Editing a minibinder against a beta/gamma crystallin

The target was a beta/gamma crystallin from Pseudonocardiaceae, possibly a single domain of the protein.

Target sequence: MKSSFRSVVRGVAISSALGAALVLGQAGIAQAATPGVFKLCSGGNFDSFATFTERGGFSTFVVRRGTCQSFKYGGNHAERVDIKVANSDRYIGSLSYDGRVGANVRTVNGPSFYTF

Starting binder sequence: QEEDESDRENEALLRRNFENALRYLRRFARRAGDEELLRAVEGLRFSRRGFIELFEWIKRNVGRPGLDEEDREYMEYIASVFEDWRELLRRRQ

Folding the sequences together gives this model.
């Protein structure tokens, strides 16, 4: 539970096979994360972007609501990524992104986000 | 308009990325004793041309003989970020 404190984050090996199965069963077949790819979907009534705080604070461009974008960011260790509401710069939460594994992130109203 | 608002936000984010990359490359140029690169970096300003030129300098330096692994990995990372932004700019023309 600690690794998903700020959100439902599937970083390093959080290992509830039952929880993962429930997510897959409810949403149909979920796509697994792609190594070297950070995918951000703006699933709420707001646009979003991500900031990679540990390597200079570089940001994605704005991902408009109702769309997904994939960013080919590699890496060889886990790093903090902040998810934010566009235009207001409101901080939603953070996840651990490991470019060797990749991540898929979807924002939702709240604001909040989850990995899938 | 929504598009104008998104464009203004994207400009601000790109400016921050540009300045972050410029700051790194300036530090690298000083550390490497590269006077040509240092002069180039000091002359860059945030604009479409400035962004493209900064991106080209980064790509040139990724292939630099004797570049240590940390600098190479970081320059490659910055190049990946900048490529996404270049593609966005191309689409918006």
């Amino acid at each position: 539970m600690k690794s998903s404190f700020r959100s439902v984050v599937r970083g390093v090996a959080i290992s509830s096979a039952l929880g993962a199965a429930l997510v897959l069963g409810q949403a149909g077949i979920a796509q697994a994360a792609t190594p070297g790819v950070f995918k951000l979907c703006s699933g709420g009534n707001f646009d979003s972007f991500a900031t990679f705080t540990e390597r200079g604070g570089f940001s994605t461009f704005v991902v408009r609501r109702g769309t997904c974008q994939s960013f080919k960011y590699g890496g060889n260790h886990a790093e903090r990524v902040d998810i934010k509401v566009a235009n207001s710069d409101r901080y939603i939460g953070s996840l651990s992104y490991d470019g060797r594994v990749g991540a898929n992130v979807r924002t939702v109203n709240g604001p909040s986000f989850y990995t899938f | 308009q929504e598009e104008d608002e998104s464009d203004r936000e994207n400009e601000a984010l790109l400016r921050r990325n540009f300045e972050n990359a410029l700051r790194y490359l300036r530090r690298f140029a000083r550390r490497a004793g590269d006077e040509e690169l240092l002069r180039a970096v000091e002359g860059l300003r945030f604009s479409r041309r400035g962004f493209i030129e900064l991106f080209e300098w980064i790509k040139r330096n990724v292939g630099r003989p004797g570049l240590d692994e940390e600098d190479r990995e970081y320059m490659e990372y910055i190049a990946s970020v900048f490529e996404d932004w270049r593609e966005l700019l191309r689409r918006r023309q």

All structures and effects on binding here were computed, and none was measured.

The first round combined S80A and W85D, both in the binder's helix 4, and greatly weakened predicted binding. Trp85 had lain against the target's Thr60 and Phe61 and hydrogen-bonded to the backbone of its Ser59. The small, charged aspartate kept no steady contact, the binder shifted, and its Arg16 lost a hydrogen bond to target Ser59. Position 80 only grazed the target with either side chain, so losing the indole seemed the likelier cause. The starting design remained the parent, the best design so far and the base for further edits.

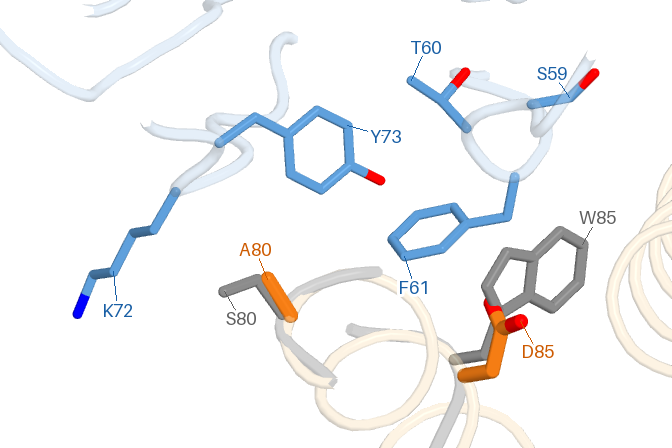
W85D and S80A near target Ser59, Thr60, Phe61, Lys72 and Tyr73, with old side chains gray, new ones orange and target residues blue. In every panel, a dashed line is a polar contact in that particular model; the description keeps to bonds found in a majority of the models.

With E9H, in helix 1, predicted binding stayed level. Glu9 had rested on the target's Val62, close to the like charge of its Asp89. Histidine lay against target Phe49, Ala86 and Asn87 instead and kept a hydrogen bond to the Asn87 backbone. Removing the possible repulsion brought no evident benefit, and the parent was retained.

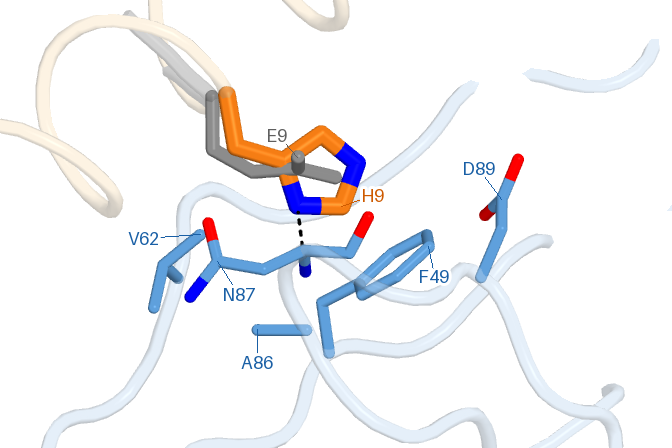
E9H beside target Phe49, Val62, Ala86, Asn87 and Asp89, with the old binder laid onto the new pose.

The variant with Y77F and W85D was predicted to bind far more weakly than the parent. In helix 4, Phe77 kept the tyrosine's contacts with target Arg55, Phe58 and Tyr73 and added Phe52, while Asp85 hardly reached target Phe61. The missing tryptophan was again the main suspect, and neither edit was kept.

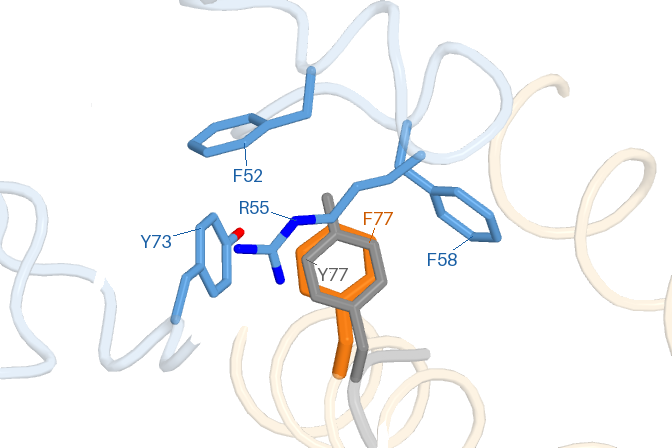
Y77F among target Phe52, Arg55, Phe58 and Tyr73.

Against the parent, N10Y likely lost on binding by a wide margin. Asn10, in helix 1, had packed against the target's Val62 and hydrogen-bonded to its backbone. Tyrosine leaned on target Arg64 instead, the binder moved, and its Glu9 lost hold of target Val62 and Asn87. A compact amide apparently suited this stretch of backbone better than a bulky ring.

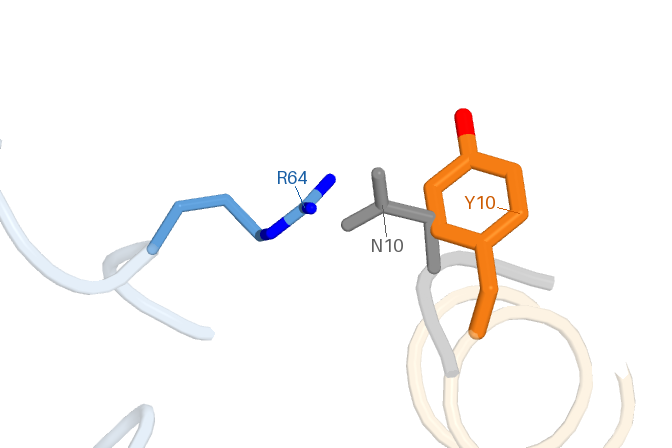
N10Y near target Arg64, with the old binder laid onto the new pose.

Together, E9I and W85D sharply weakened modelled binding. Ile9 packed against target Val62, Ala86 and Asn87 without the glutamate's hydrogen bond, and Asp85 had no lasting contact. W85D had now failed with three different partners, which strongly implicated it, although it was never tested alone.

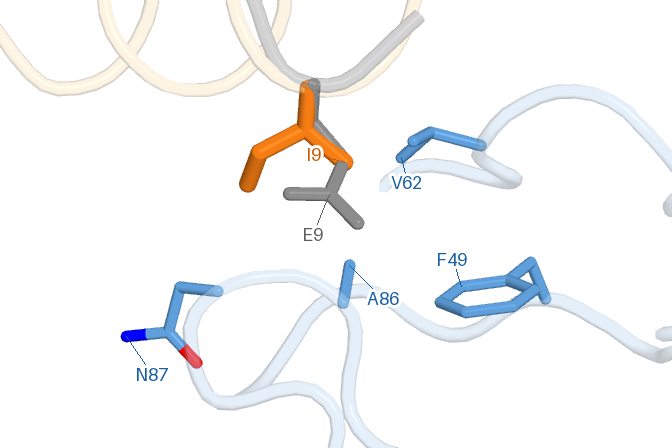
E9I beside target Phe49, Val62, Ala86 and Asn87.

Predicted binding dropped steeply with N10V and I78W. The variant could not be placed on the target with confidence, so its contacts were unknown. Valine lacks the amide that had bonded to target Val62, and tryptophan might have crowded target Phe58, which Ile78 of helix 4 had touched. Either could have been responsible.

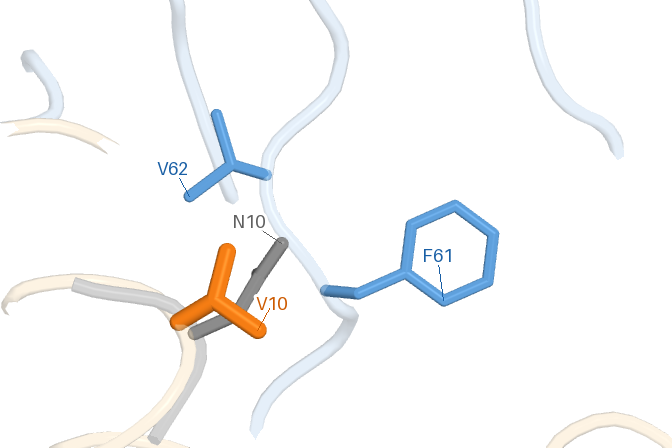
N10V near target Phe61 and Val62, with the variant laid onto the earlier design's pose.

The variant carrying L13M and R16Q, both in helix 1, had much weaker computed binding than the parent. Leu13 had packed against target Phe49, and methionine extended this to Ser59 and Phe61. Gln16 gave up the arginine's hydrogen bond to target Ser59 and only brushed Gly57. These changes did not clearly explain so large a loss, and the pair was discarded.

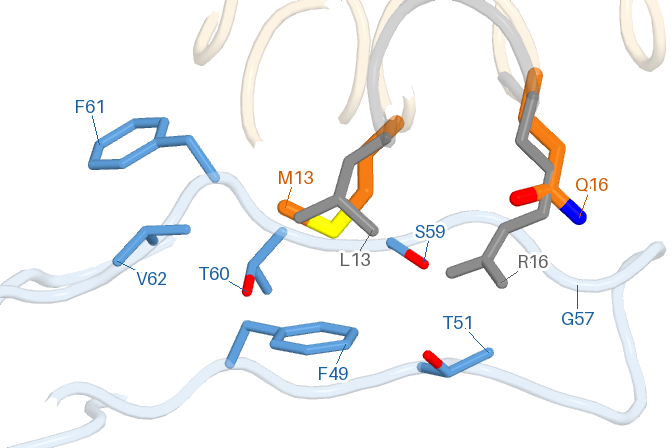
L13M and R16Q near target Phe49, Gly57, Ser59 and Phe61.

S6R likely beat the parent on binding. Ser6, in helix 1, had scarcely reached the target, whereas arginine formed a salt bridge with target Asp47 and packed against Val62 and Arg64. Its length and charge probably outweighed both the nearby positive charges of target Arg64 and Arg65 and the loss of binder Glu9's hydrogen bond. This variant became the parent.

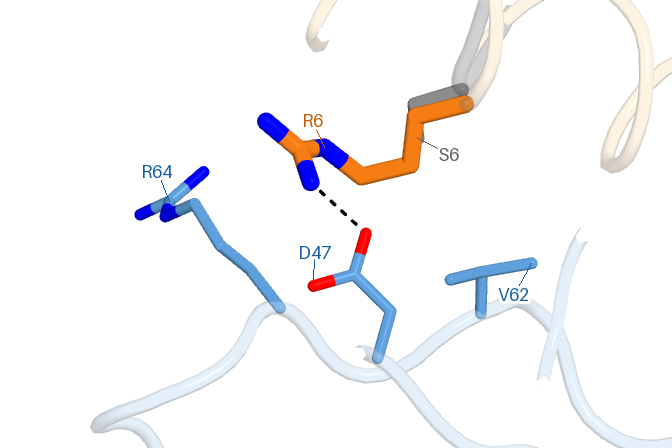
S6R beside target Asp47, Val62 and Arg64.

S80A with D84A left predicted binding essentially unchanged. Ala80 skimmed target Lys72 and Tyr73 as serine had, and Ala84, also in helix 4, kept the aspartate's contact with target Phe71. Neither polar group seemed necessary in this parent, which stayed in place.

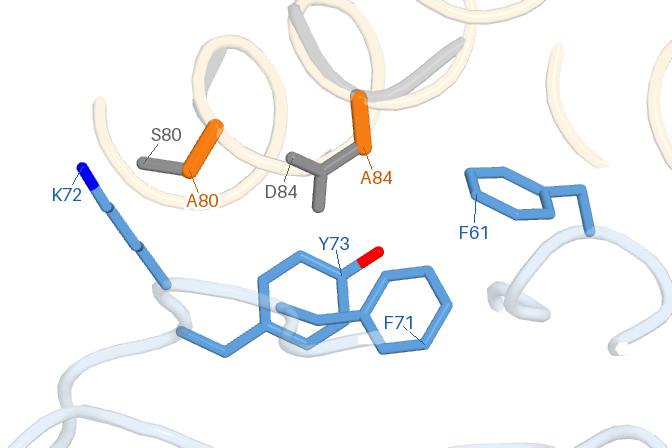
D84A and S80A near target Phe61, Phe71, Lys72 and Tyr73.

Given A21Y and F82T, expected binding fell heavily, and no reliable pose emerged. Ala21, in helix 1, had sat against target Phe58, possibly leaving no room for a tyrosine. Phe82, in helix 4, had only grazed that ring but might have supported the binder's own fold. The two effects could not be separated.

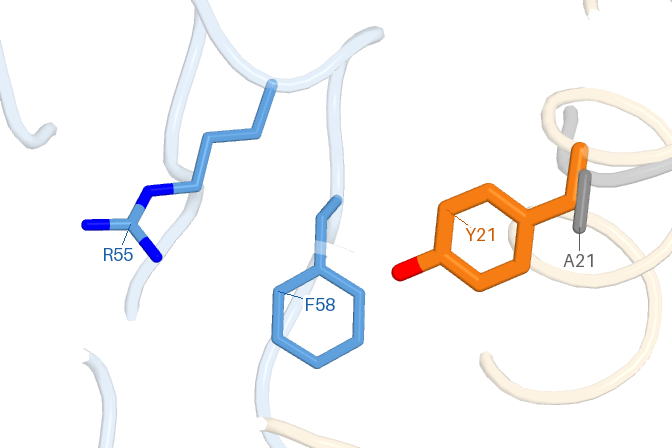
A21Y near target Arg55 and Phe58.

The variant with A12R and Y77F was predicted to bind more strongly than the parent. Ala12, in helix 1, had made no steady contact, whereas arginine formed a salt bridge with target Asp89. Phe77 again added target Phe52 to its neighbors, plausibly because a ring without a hydroxyl suited that aromatic patch. Elsewhere, binder Glu9 regained its hydrogen bond and Tyr74 lost one to the backbone of target Arg55. Neither edit could be credited alone, and both were carried into the new parent.

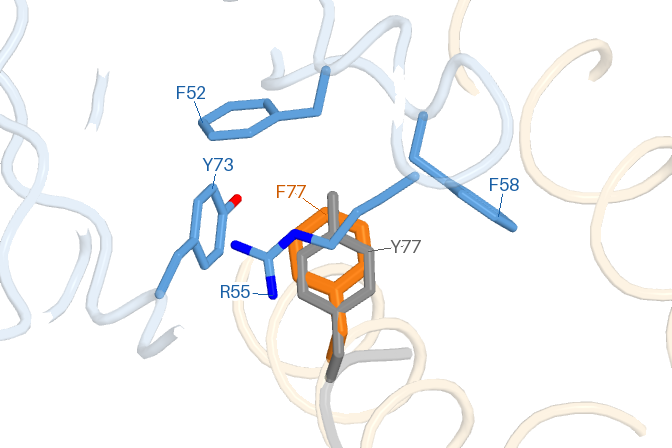
Y77F against target Phe52, Arg55, Phe58 and Tyr73.

Y74N likely tied with the parent on binding. Tyr74, in helix 4, had covered target Arg55 and Phe58, while asparagine only just reached Arg55. Binder Asn20 gained a hydrogen bond to the backbone of target Gly57, which may have compensated. The ring appeared dispensable, but the edit offered no gain and was dropped.

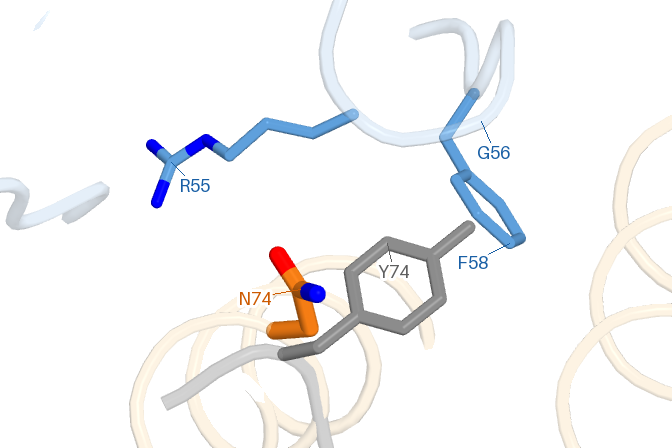
Y74N near target Arg55, Gly56 and Phe58.

E73L made no appreciable difference to modelled binding. The binder's Glu73, in helix 4, had hydrogen-bonded to target Asn76, which leucine hardly touched. Water competes for such bonds at the edge of an interface, so this one may have been worth little. The parent stood.

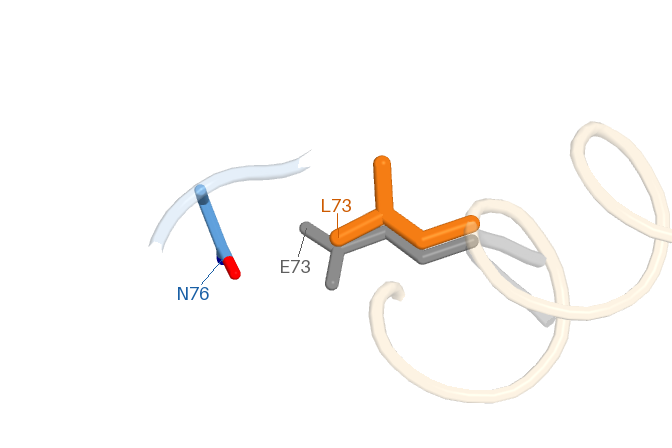
E73L beside target Asn76.

With E9I alone, predicted binding held level. Isoleucine preserved the packing against target Val62, Ala86 and Asn87, but the hydrogen bond to Asn87 disappeared, as did binder Arg12's salt bridge with target Asp89. Position 9 thus seemed tolerant, and the tie cautioned against crediting that bridge alone for the earlier gain. Glu9 was retained.

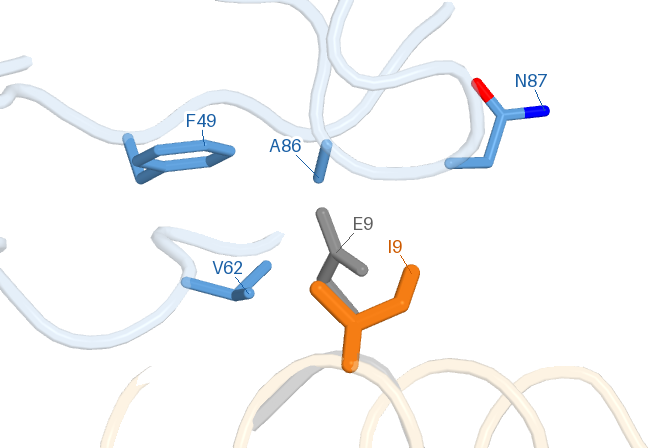
E9I next to target Phe49, Val62, Ala86 and Asn87.

The S80A variant was on par with the parent in computed binding. Serine and alanine both packed against target Tyr73, suggesting that a small side chain sufficed and the hydroxyl added little. The edit was not adopted.

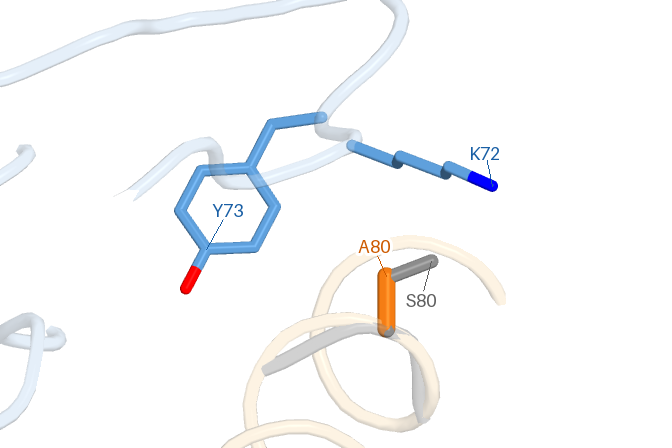
S80A near target Lys72 and Tyr73, with the old binder laid onto the new pose.

R16E together with S80A likely tied on binding as well. Ala80 stayed against target Tyr73, while Glu16 lost the hydrogen bond to target Ser59 and made no steady contact. Tolerance of this charge reversal cast suspicion on methionine in the earlier L13M and R16Q pair, though both the parent and the replacement at position 16 differed. Neither edit was kept.

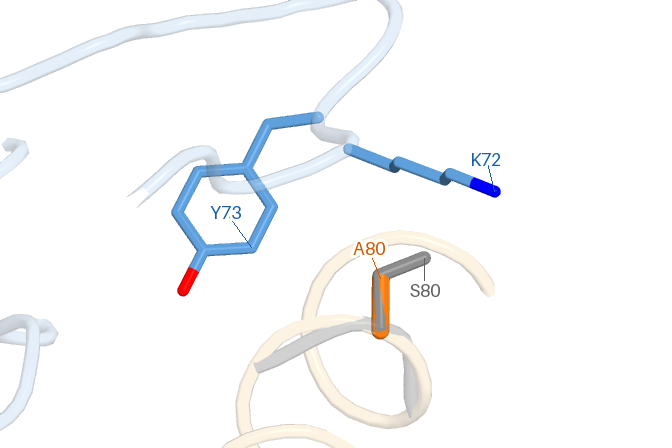
S80A beside target Lys72 and Tyr73.

S80G and D84A weakened predicted binding. Glycine largely gave up the packing against target Tyr73. In this parent Asp84 had touched and hydrogen-bonded to that same tyrosine, whereas Ala84 reached only target Phe61 and Phe71. Glycine also tends to destabilize helices, so either lost contact or a looser helix could have contributed. The parent was retained.

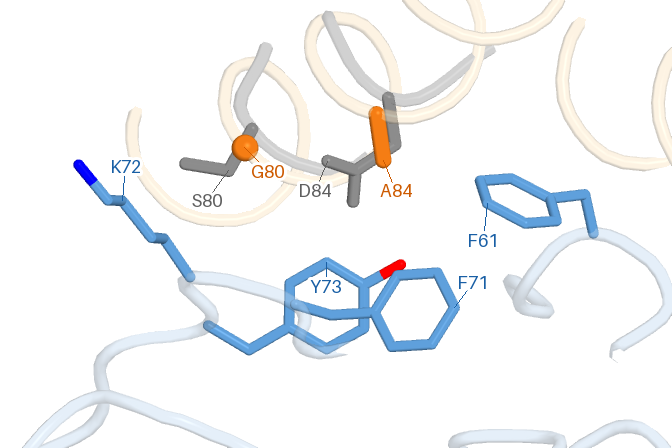
D84A and S80G near target Phe61, Phe71, Lys72 and Tyr73.

Modelled binding dropped with F77M and I78E. Met77 kept target Phe52, Arg55 and Tyr73 as neighbors but lost Phe58. Glu78 still touched that ring, placing a charge where a hydrocarbon had been, and binder Phe82 lost contact with it. Poorer nonpolar cover of target Phe58 was a plausible cause, though neither edit was isolated, and both were rejected.

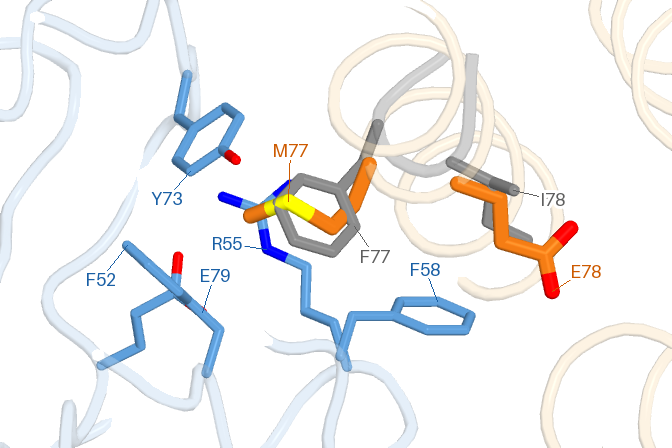
F77M and I78E near target Phe52, Arg55, Phe58 and Tyr73.

The best design overall carried S6R, A12R and Y77F. It was predicted to bind better than the starting design, with a confidently modelled interface.

Final binder sequence: QEEDERDRENERLLRRNFENALRYLRRFARRAGDEELLRAVEGLRFSRRGFIELFEWIKRNVGRPGLDEEDREYMEFIASVFEDWRELLRRRQ

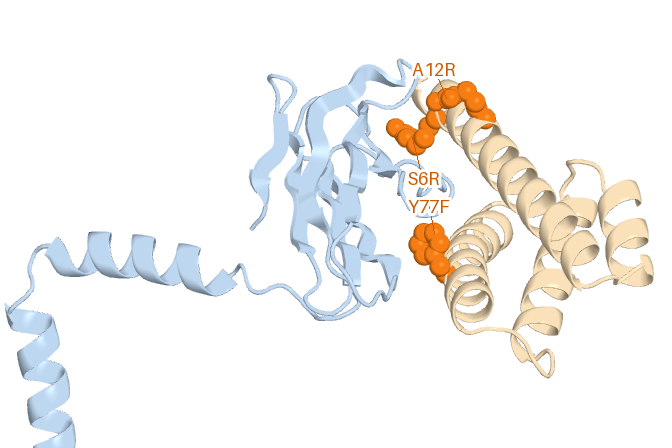
The whole final complex, with the target pale blue, the binder pale orange and side chains that differ from the start as orange spheres.

The predictions favored a binder that covered the target's aromatic residues with nonpolar side chains. On helix 4, that meant tryptophan at 85 against target Thr60 and Phe61, an aromatic ring at 77 among target Phe52, Phe58 and Tyr73, and isoleucine at 78 against target Phe58. On helix 1, they favored a small residue at 21, leucine at 13 against target Phe49, and asparagine at 10 to bond with the backbone of target Val62. Arginine at 6, reaching target Asp47, was the only gain traced to a single edit. Arginine at 12, facing target Asp89, was favored in combination with binder Phe77.

Binder positions 9, 16, 73 and 74 accepted quite different side chains in at least one variant, and 80 accepted alanine. The predictions argued against tyrosine at 10 and, from paired edits only, against aspartate at 85, bulky or charged replacements crowding target Phe58, and trimming both 80 and 84 until they lost their grip on target Tyr73.